A largely helical surface that mixes exposed hydrocarbon with polar and charged groups poses a chemical problem: a binder must shield the nonpolar patches from water without burying polar atoms that have no partner. Here that surface belonged to an HTH cro/C1-type domain-containing protein from Sphingomonadaceae, and the binder was a 118-residue nanobody. All structures and binding effects described were predicted by computation, and none was measured.

Target sequence: MPISRLDMEQQHPLDSLFASAKANRIPMSRVCERAGVDPTTPSRWKRGLTRPTADKLFELQKALAVLVEEREAEIAAVSN

Starting nanobody: QVQLQESGGGLVQAGGSLRLSCAGSGRYFFSAIKAWFRQAPGKEREFVSSITLHPVSYVYRDSVKGRFTIARDNAANAVYLQMNSLKPEDTAVYYCAAYRWRATHVYWGQGTQVTVSS

Structure prediction before any mutation:
């Protein structure tokens, strides 16, 4: 599959999202599930089968933030 | 609670530039997501751009990529939208939004008008 300049440029925002999920030890499948996104969708973007939309990336950003906040809230409740 | 105030809108000719600012205060201003939306008369509010805190990442609506840049200034408790190469179709009220804990609450500013003339 040929890699275009546009495809390479769009991989940066997606890679940042993957790196963030990994750094927080949250599986990308959990992020997709929370966002209502098919868990295979990020793999399709990496393989060049489909292109991510801004709305989709924004939904994934929101889902990850929620999952991180929920984990922090659960930790705080147990620590009391 | 989060309080948001946009500024920097105005009238500009096509091809011009504006910088919008969103000043925030309150307990959750540094929450994970800040975003810009816009709404033209008779249309639904639409997503323009967003920035996250961990790690910093950016999303842009396709029609503004390469022309708009979202940024933040932690010292000023502010988020900015630099808008270059403005087009008449960018005319709208621009809103700052903050997504709060568990994303169950979204706080909106009151909006700032951007008008791009031919």
């Amino acid at each position: 599959m040929p890699i275009s300049r546009l495809d390479m440029e769009q991989q940066h925002p997606l890679d940042s999202l993957f790196a963030s999920a990994k750094a927080n030890r949250i599986p990308m499948s959990r992020v997709c599930e929370r966002a209502g996104v098919d868990p295979t969708t990020p793999s399709r973007w990496k393989r060049g089968l489909t292109r991510p939309t801004a709305d989709k990336l924004f939904e994934l950003q929101k889902a990850l933030a929620v999952l991180v906040e929920e984990r922090e809230a659960e930790i705080a409740a147990v620590s009391n | 609670q989060v309080q948001l105030q946009e500024s920097g809108g105005g009238l500009v000719q096509a091809g011009g530039s504006l910088r919008l600012s969103c000043a925030g205060s309150g307990r959750y201003f540094f929450s994970a997501i800040k975003a810009w939306f816009r709404q033209a008369p008779g249309k639904e509010r639409e997503f323009v751009s967003s920035i996250t805190l961990h790690p910093v990442s950016y999303v842009y609506r396709d029609s503004v990529k390469g022309r708009f840049t979202i940024a933040r200034d932690n010292a000023a408790n502010a988020v900015y939208l630099q808008m270059n190469s403005l087009k008449p179709e960018d005319t709208a009220v621009y809103y700052c939004a903050a997504y709060r804990w568990r994303a169950t609450h979204v706080y909106w500013g009151q909006g700032t008008q951007v008008t791009v003339s031919s």

Numbering is sequential along each chain, not by an antibody scheme, and residues belong to the binder unless marked as the target's. Initially, the binding loops CDR1, CDR2 and CDR3, together with framework residue F47, lay mainly along the stretch from target A54 to A73. Each trial edited the parent, meaning the best design so far, and was ranked against it.

## Trial 1

I33T replaced an isoleucine resting on target K62 and A65, and R100L an arginine with no consistent contact. The variant ranked far worse. It could not be placed reliably on the target; a smaller, more polar residue at position 33 may have weakened packing, although the edits were not separated.

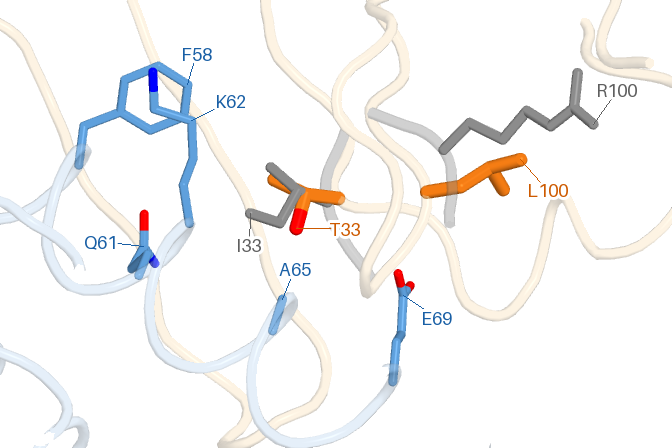
I33T and R100L overlaid on the parent's pose near target K62 and A65, with old side chains gray, new ones orange and target residues blue. Dashes in these pictures mark polar contacts in a single prediction; the text goes by what most predictions agree on, which may be fewer bonds.

## Trial 2

P55K and V56W changed residues that met target S20 and grazed target S16, respectively. W101R and R102Y changed a pair lying against target E69, E70 and A73. Together they ranked far worse, leaving no dependable binding geometry from which to infer a cause.

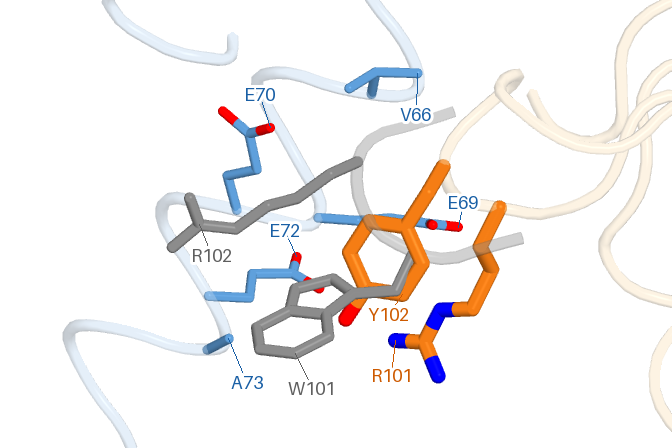
R102Y and W101R near target E69, E70 and A73.

## Trial 3

S50V and S57Y replaced serines hydrogen-bonded to target Q61. Y99K removed a ring from target F58 and K62, and W101H shrank one on target E69 and A73. This combination ranked far worse, and its placement was uncertain. Valine cannot reproduce serine's side-chain hydrogen bond, which was one possible cost.

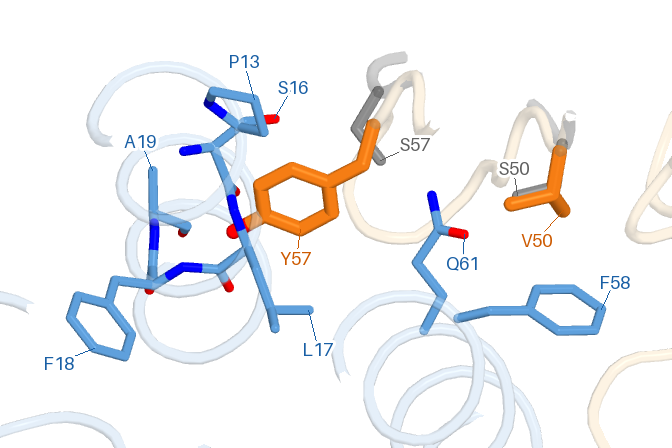
S57Y and S50V overlaid on the parent's pose, with target L17, F58 and Q61.

## Trial 4

S57I replaced a serine bonded to target Q61, Y58I a tyrosine skimming target P13 and Q61, and H54K a histidine without a regular partner. The design ranked better and became the parent. In a shifted pose, K54 formed a salt bridge with target E72, while I57 nestled against target S16, L17 and Q61, hydrogen-bonding to the glutamine through its backbone. Charge pairing and added nonpolar burial plausibly both helped.

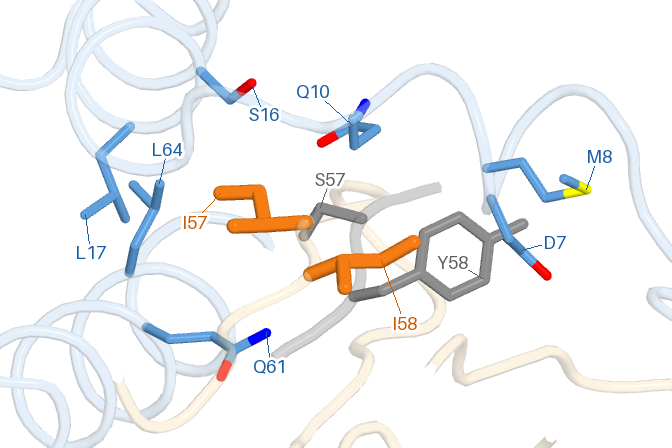
S57I and Y58I beside target M8, S16, L17 and Q61.

## Trial 5

I57L altered the side chain on target S16, L17 and Q61, while I51L and I58L changed residues in only light contact. Y99G removed the ring on target F58 and K62. The result ranked worse. L57 kept its predecessor's partners and added target P13, and L58 settled on target M8, but G99 had no lasting contact. Losing that side chain may have outweighed the gains.

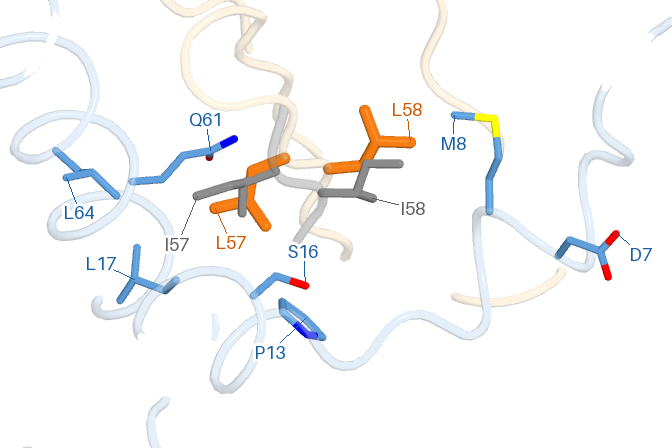
I57L and I58L with target M8, P13, L17 and Q61.

## Trial 6

T52G removed a side chain lying against target Q61, and K34V changed one without persistent target contact. Ranking better, this pair was carried forward. G52 only brushed target Q61, against which I33 now packed. Glycine may have made room around the glutamine, though an indirect effect of V34 remained possible.

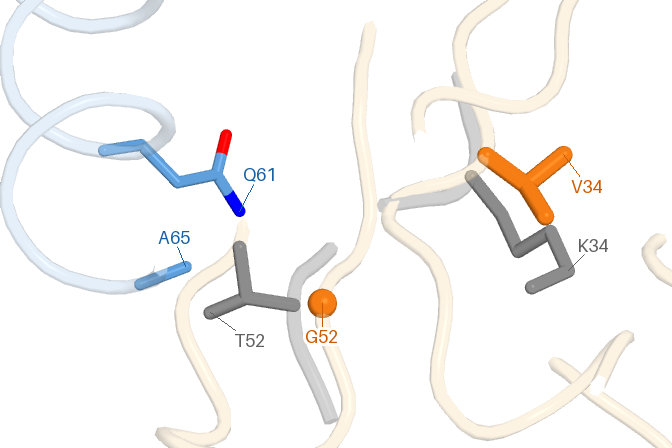
T52G and K34V, with target Q61 and A65.

## Trial 7

G52Q enlarged the glycine beside target Q61, and I57V shortened the residue on target S16, L17 and Q61. The variant ranked worse. Q52 hydrogen-bonded to target Q61, but the pose moved: V57 exchanged target S16 and L17 for P13, P55 left target L64, and D62 lost its salt bridge to target R51. The new bond apparently did not repay these losses.

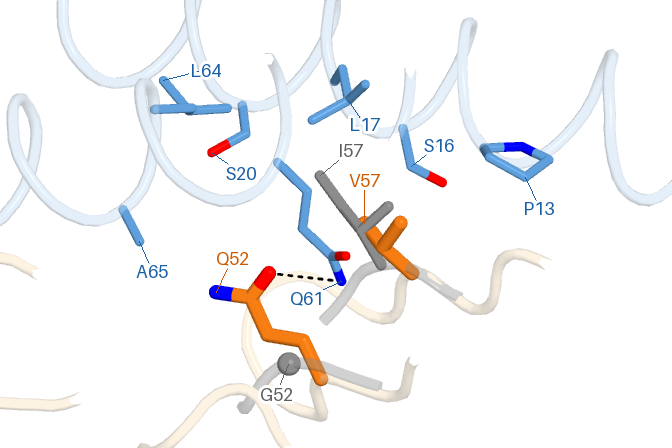
I57V and G52Q near target P13, S16, L17 and Q61.

## Trial 8

I58P replaced a residue now resting on target M8, and R102K one that grazed target E69 and A73. These edits ranked far worse, and no trustworthy complex emerged. Proline lacks a backbone amide hydrogen and may have distorted the strand carrying I57 and V59.

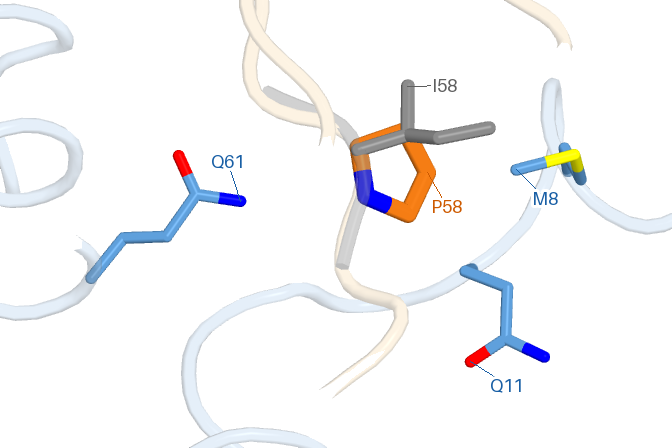
I58P near target M8, Q11 and Q61.

## Trial 9

P55E replaced a proline against target S20 and L64, while V56I enlarged a valine just reaching target I3. The pair ranked far worse. E55 had no stable contact, and I56 merely skimmed target S16. A carboxylate, costly to strip of water, was probably a poor match for the leucine surface.

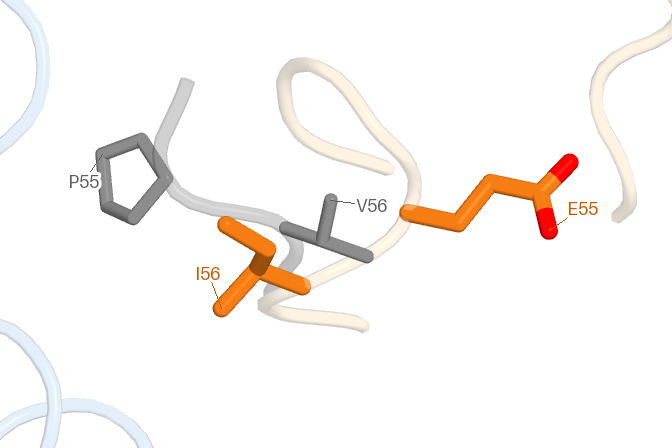
P55E and V56I, with the parent binder overlaid on the new pose.

## Trial 10

Y99L replaced the ring on target F58 and K62, and W101V the ring on target E69. G52V added bulk beside target Q61, and S31I changed a residue without steady contact. The design ranked far worse. Its pose was unresolved; crowding at position 52 was one possible explanation.

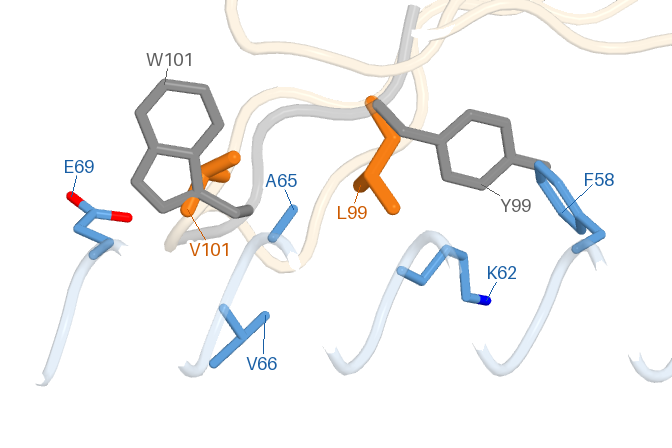
W101V and Y99L with target F58, K62, V66 and E69.

## Trial 11

G52T restored threonine beside target Q61, V56T changed a marginal contact with target I3, and Y99N replaced the ring on target F58 and K62. This set ranked far worse and gave no reliable pose. Because earlier parents had accommodated T52, the polar replacements seemed the likelier causes.

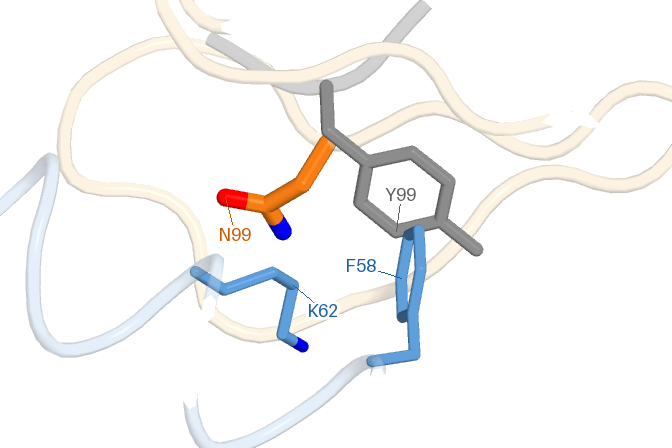
Y99N beside target F58 and K62.

## Trial 12

V59E replaced a valine on target A54 and L57, and W101N the tryptophan on target E69. The variant ranked far worse, with no convincing placement. Putting a charge against a nonpolar patch may have contributed.

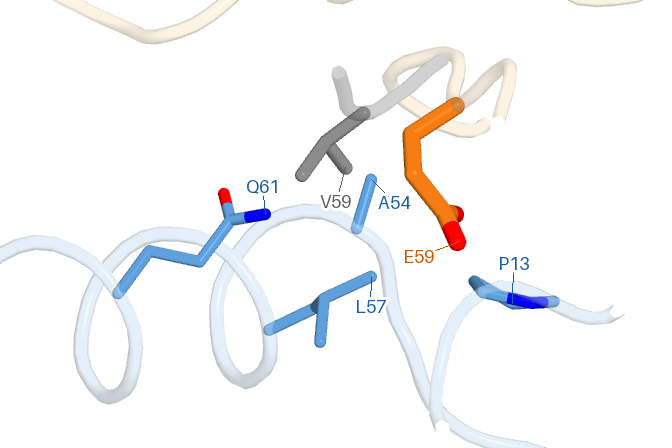
V59E near target P13, A54, L57 and Q61.

## Trial 13

P55L changed the proline on target S20 and L64, and W101V the tryptophan on target E69. T104A and V106L altered residues without regular partners. The combination ranked better and became the parent. L55 lay against target L64 and V68, and V101 against target A65, V66 and E69. Y99 traded target F58 for V66, while framework D62 hydrogen-bonded to target Q10 and framework K65 met target E9. Aliphatic side chains probably fitted the helix's nonpolar surface well, although no edit was isolated.

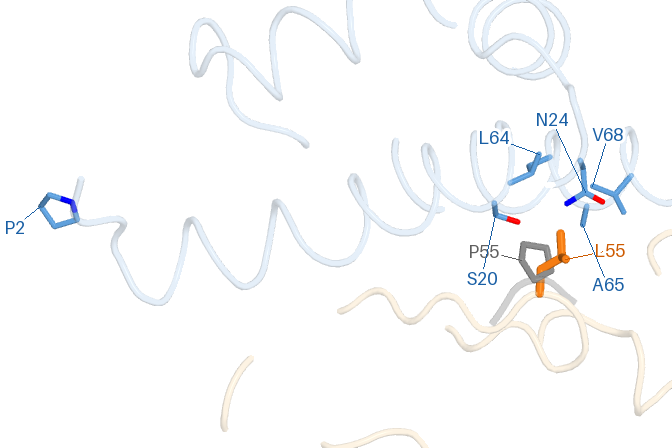
P55L with target S20, L64 and V68.

## Trial 14

I33G removed the side chain on target Q61 and K62, and I57L reshaped the one on target S16, L17 and Q61. The pair ranked far worse. L57 retained those partners, whereas G33 lost contact and neighboring packing by Y99 and V101 changed. This suggested a gap at position 33 as the main cost, without excluding a penalty from leucine.

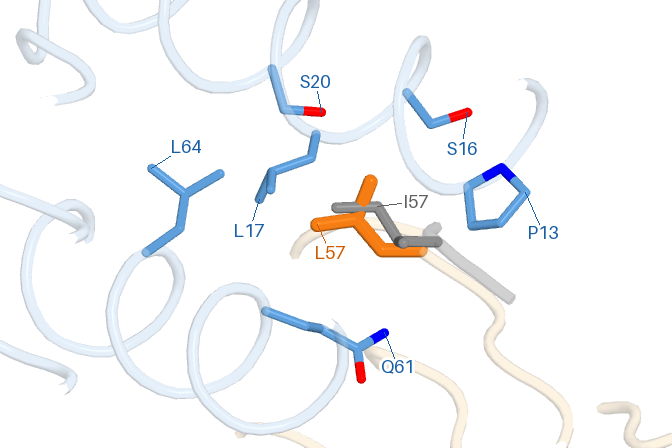
I57L beside target S16, L17 and Q61.

## Trial 15

I33V trimmed the residue on target Q61 and K62, Y99L replaced the ring on target K62 and V66, and F29S changed a residue lacking consistent contact. The variant ranked about the same, so the parent stayed. V33 kept target Q61 and L99 kept target K62. New packing of L106 against target F58 and K62 may have offset the losses, including the R102 salt bridge to target E69.

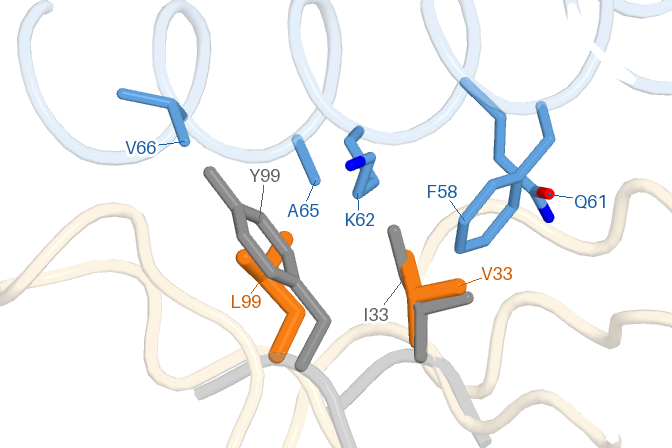
I33V and Y99L with target F58, Q61, K62 and V66.

## Trial 16

I33E introduced an acid at target Q61 and K62, and K54Y replaced the lysine paired with target E69 and E72. V59L enlarged the residue on target A54 and L57, and I51L changed one grazing target Q61. The design ranked far worse. E33 hydrogen-bonded to target Q61, but S50 and the I57 backbone no longer did. Y54 rested on target A65 without the salt bridges, and L59 met target P13, L57 and F58. Disrupted polar pairing was a likely cause.

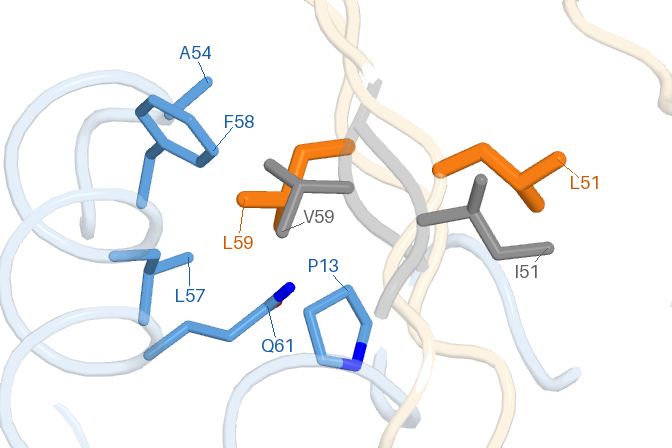
V59L and I51L near target P13, L57, F58 and Q61.

## Trial 17

I33V and Y99L again changed the residues covering target Q61, K62 and V66, this time with A32G at a position without lasting contact. The ranking was essentially unchanged, and the parent was retained. V33 and L99 again covered less surface while L106 moved onto target F58 and K62, consistent with compensation by a neighbor.

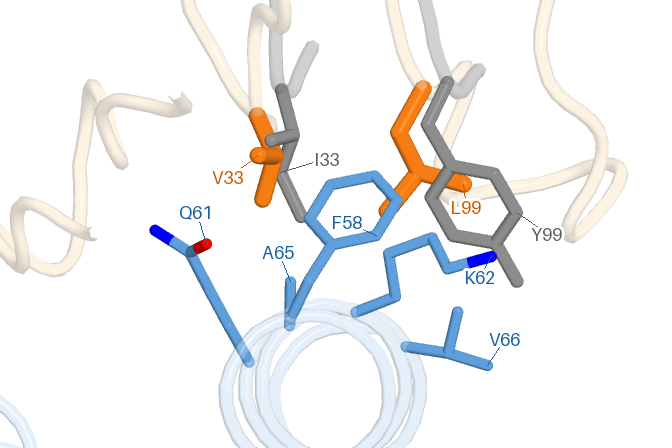
I33V and Y99L beside target Q61, K62 and V66.

## Trial 18

S50Q lengthened the serine touching target F58 and bonded to target Q61. I57H replaced the isoleucine on target S16, L17 and Q61, and V101F the valine on target A65, V66 and E69. The variant ranked far worse and could not be positioned with confidence. The larger side chains may have overfilled closely fitted sites.

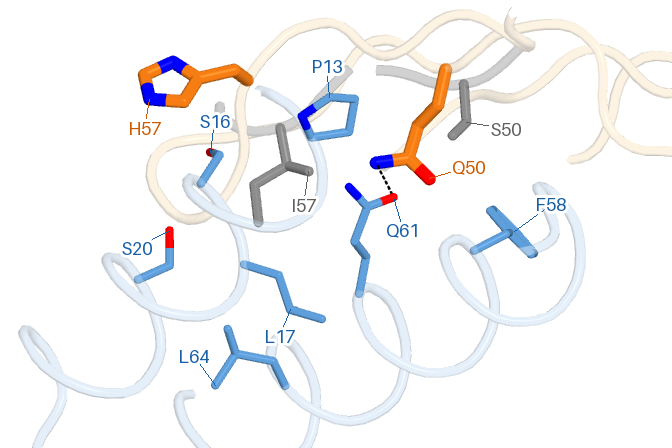
I57H and S50Q near target L17, F58 and Q61.

## The final design and what the predictions favored

The best design came from trial 13 and also carried the edits of trials 4 and 6. It ranked far better than the start, with a confidently predicted interface.

Final nanobody: QVQLQESGGGLVQAGGSLRLSCAGSGRYFFSAIVAWFRQAPGKEREFVSSIGLKLVIIVYRDSVKGRFTIARDNAANAVYLQMNSLKPEDTAVYYCAAYRVRAAHLYWGQGTQVTVSS

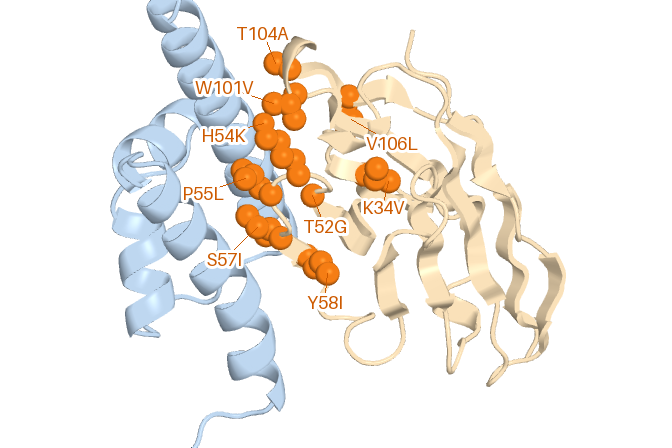
The final complex, with the target pale blue, the binder pale orange and side chains differing from the start as orange spheres.

The predictions favored compact nonpolar packing around a hydrogen-bonded target Q61. S50 and the I57 backbone supplied the bonds, I33 and I57 supplied hydrocarbon, and G52 probably left room. Target F58 was covered by A35, F37 and F47, while aliphatic L55, V59 and V101 followed the helical surface. Y99 met target K62 and V66, although leucine there was tolerated together with valine at position 33. Complementary charges completed the interface: K54 with target E69 and E72, R102 with target E69, and D62 with target R51.

The predictions disfavored designs with glycine or polar residues at binder position 33, larger residues at 50 or 52, charges at 55 or 59, proline at 58, or any tested replacement of I57. Because every trial combined edits, these preferences remained inferences about individual positions.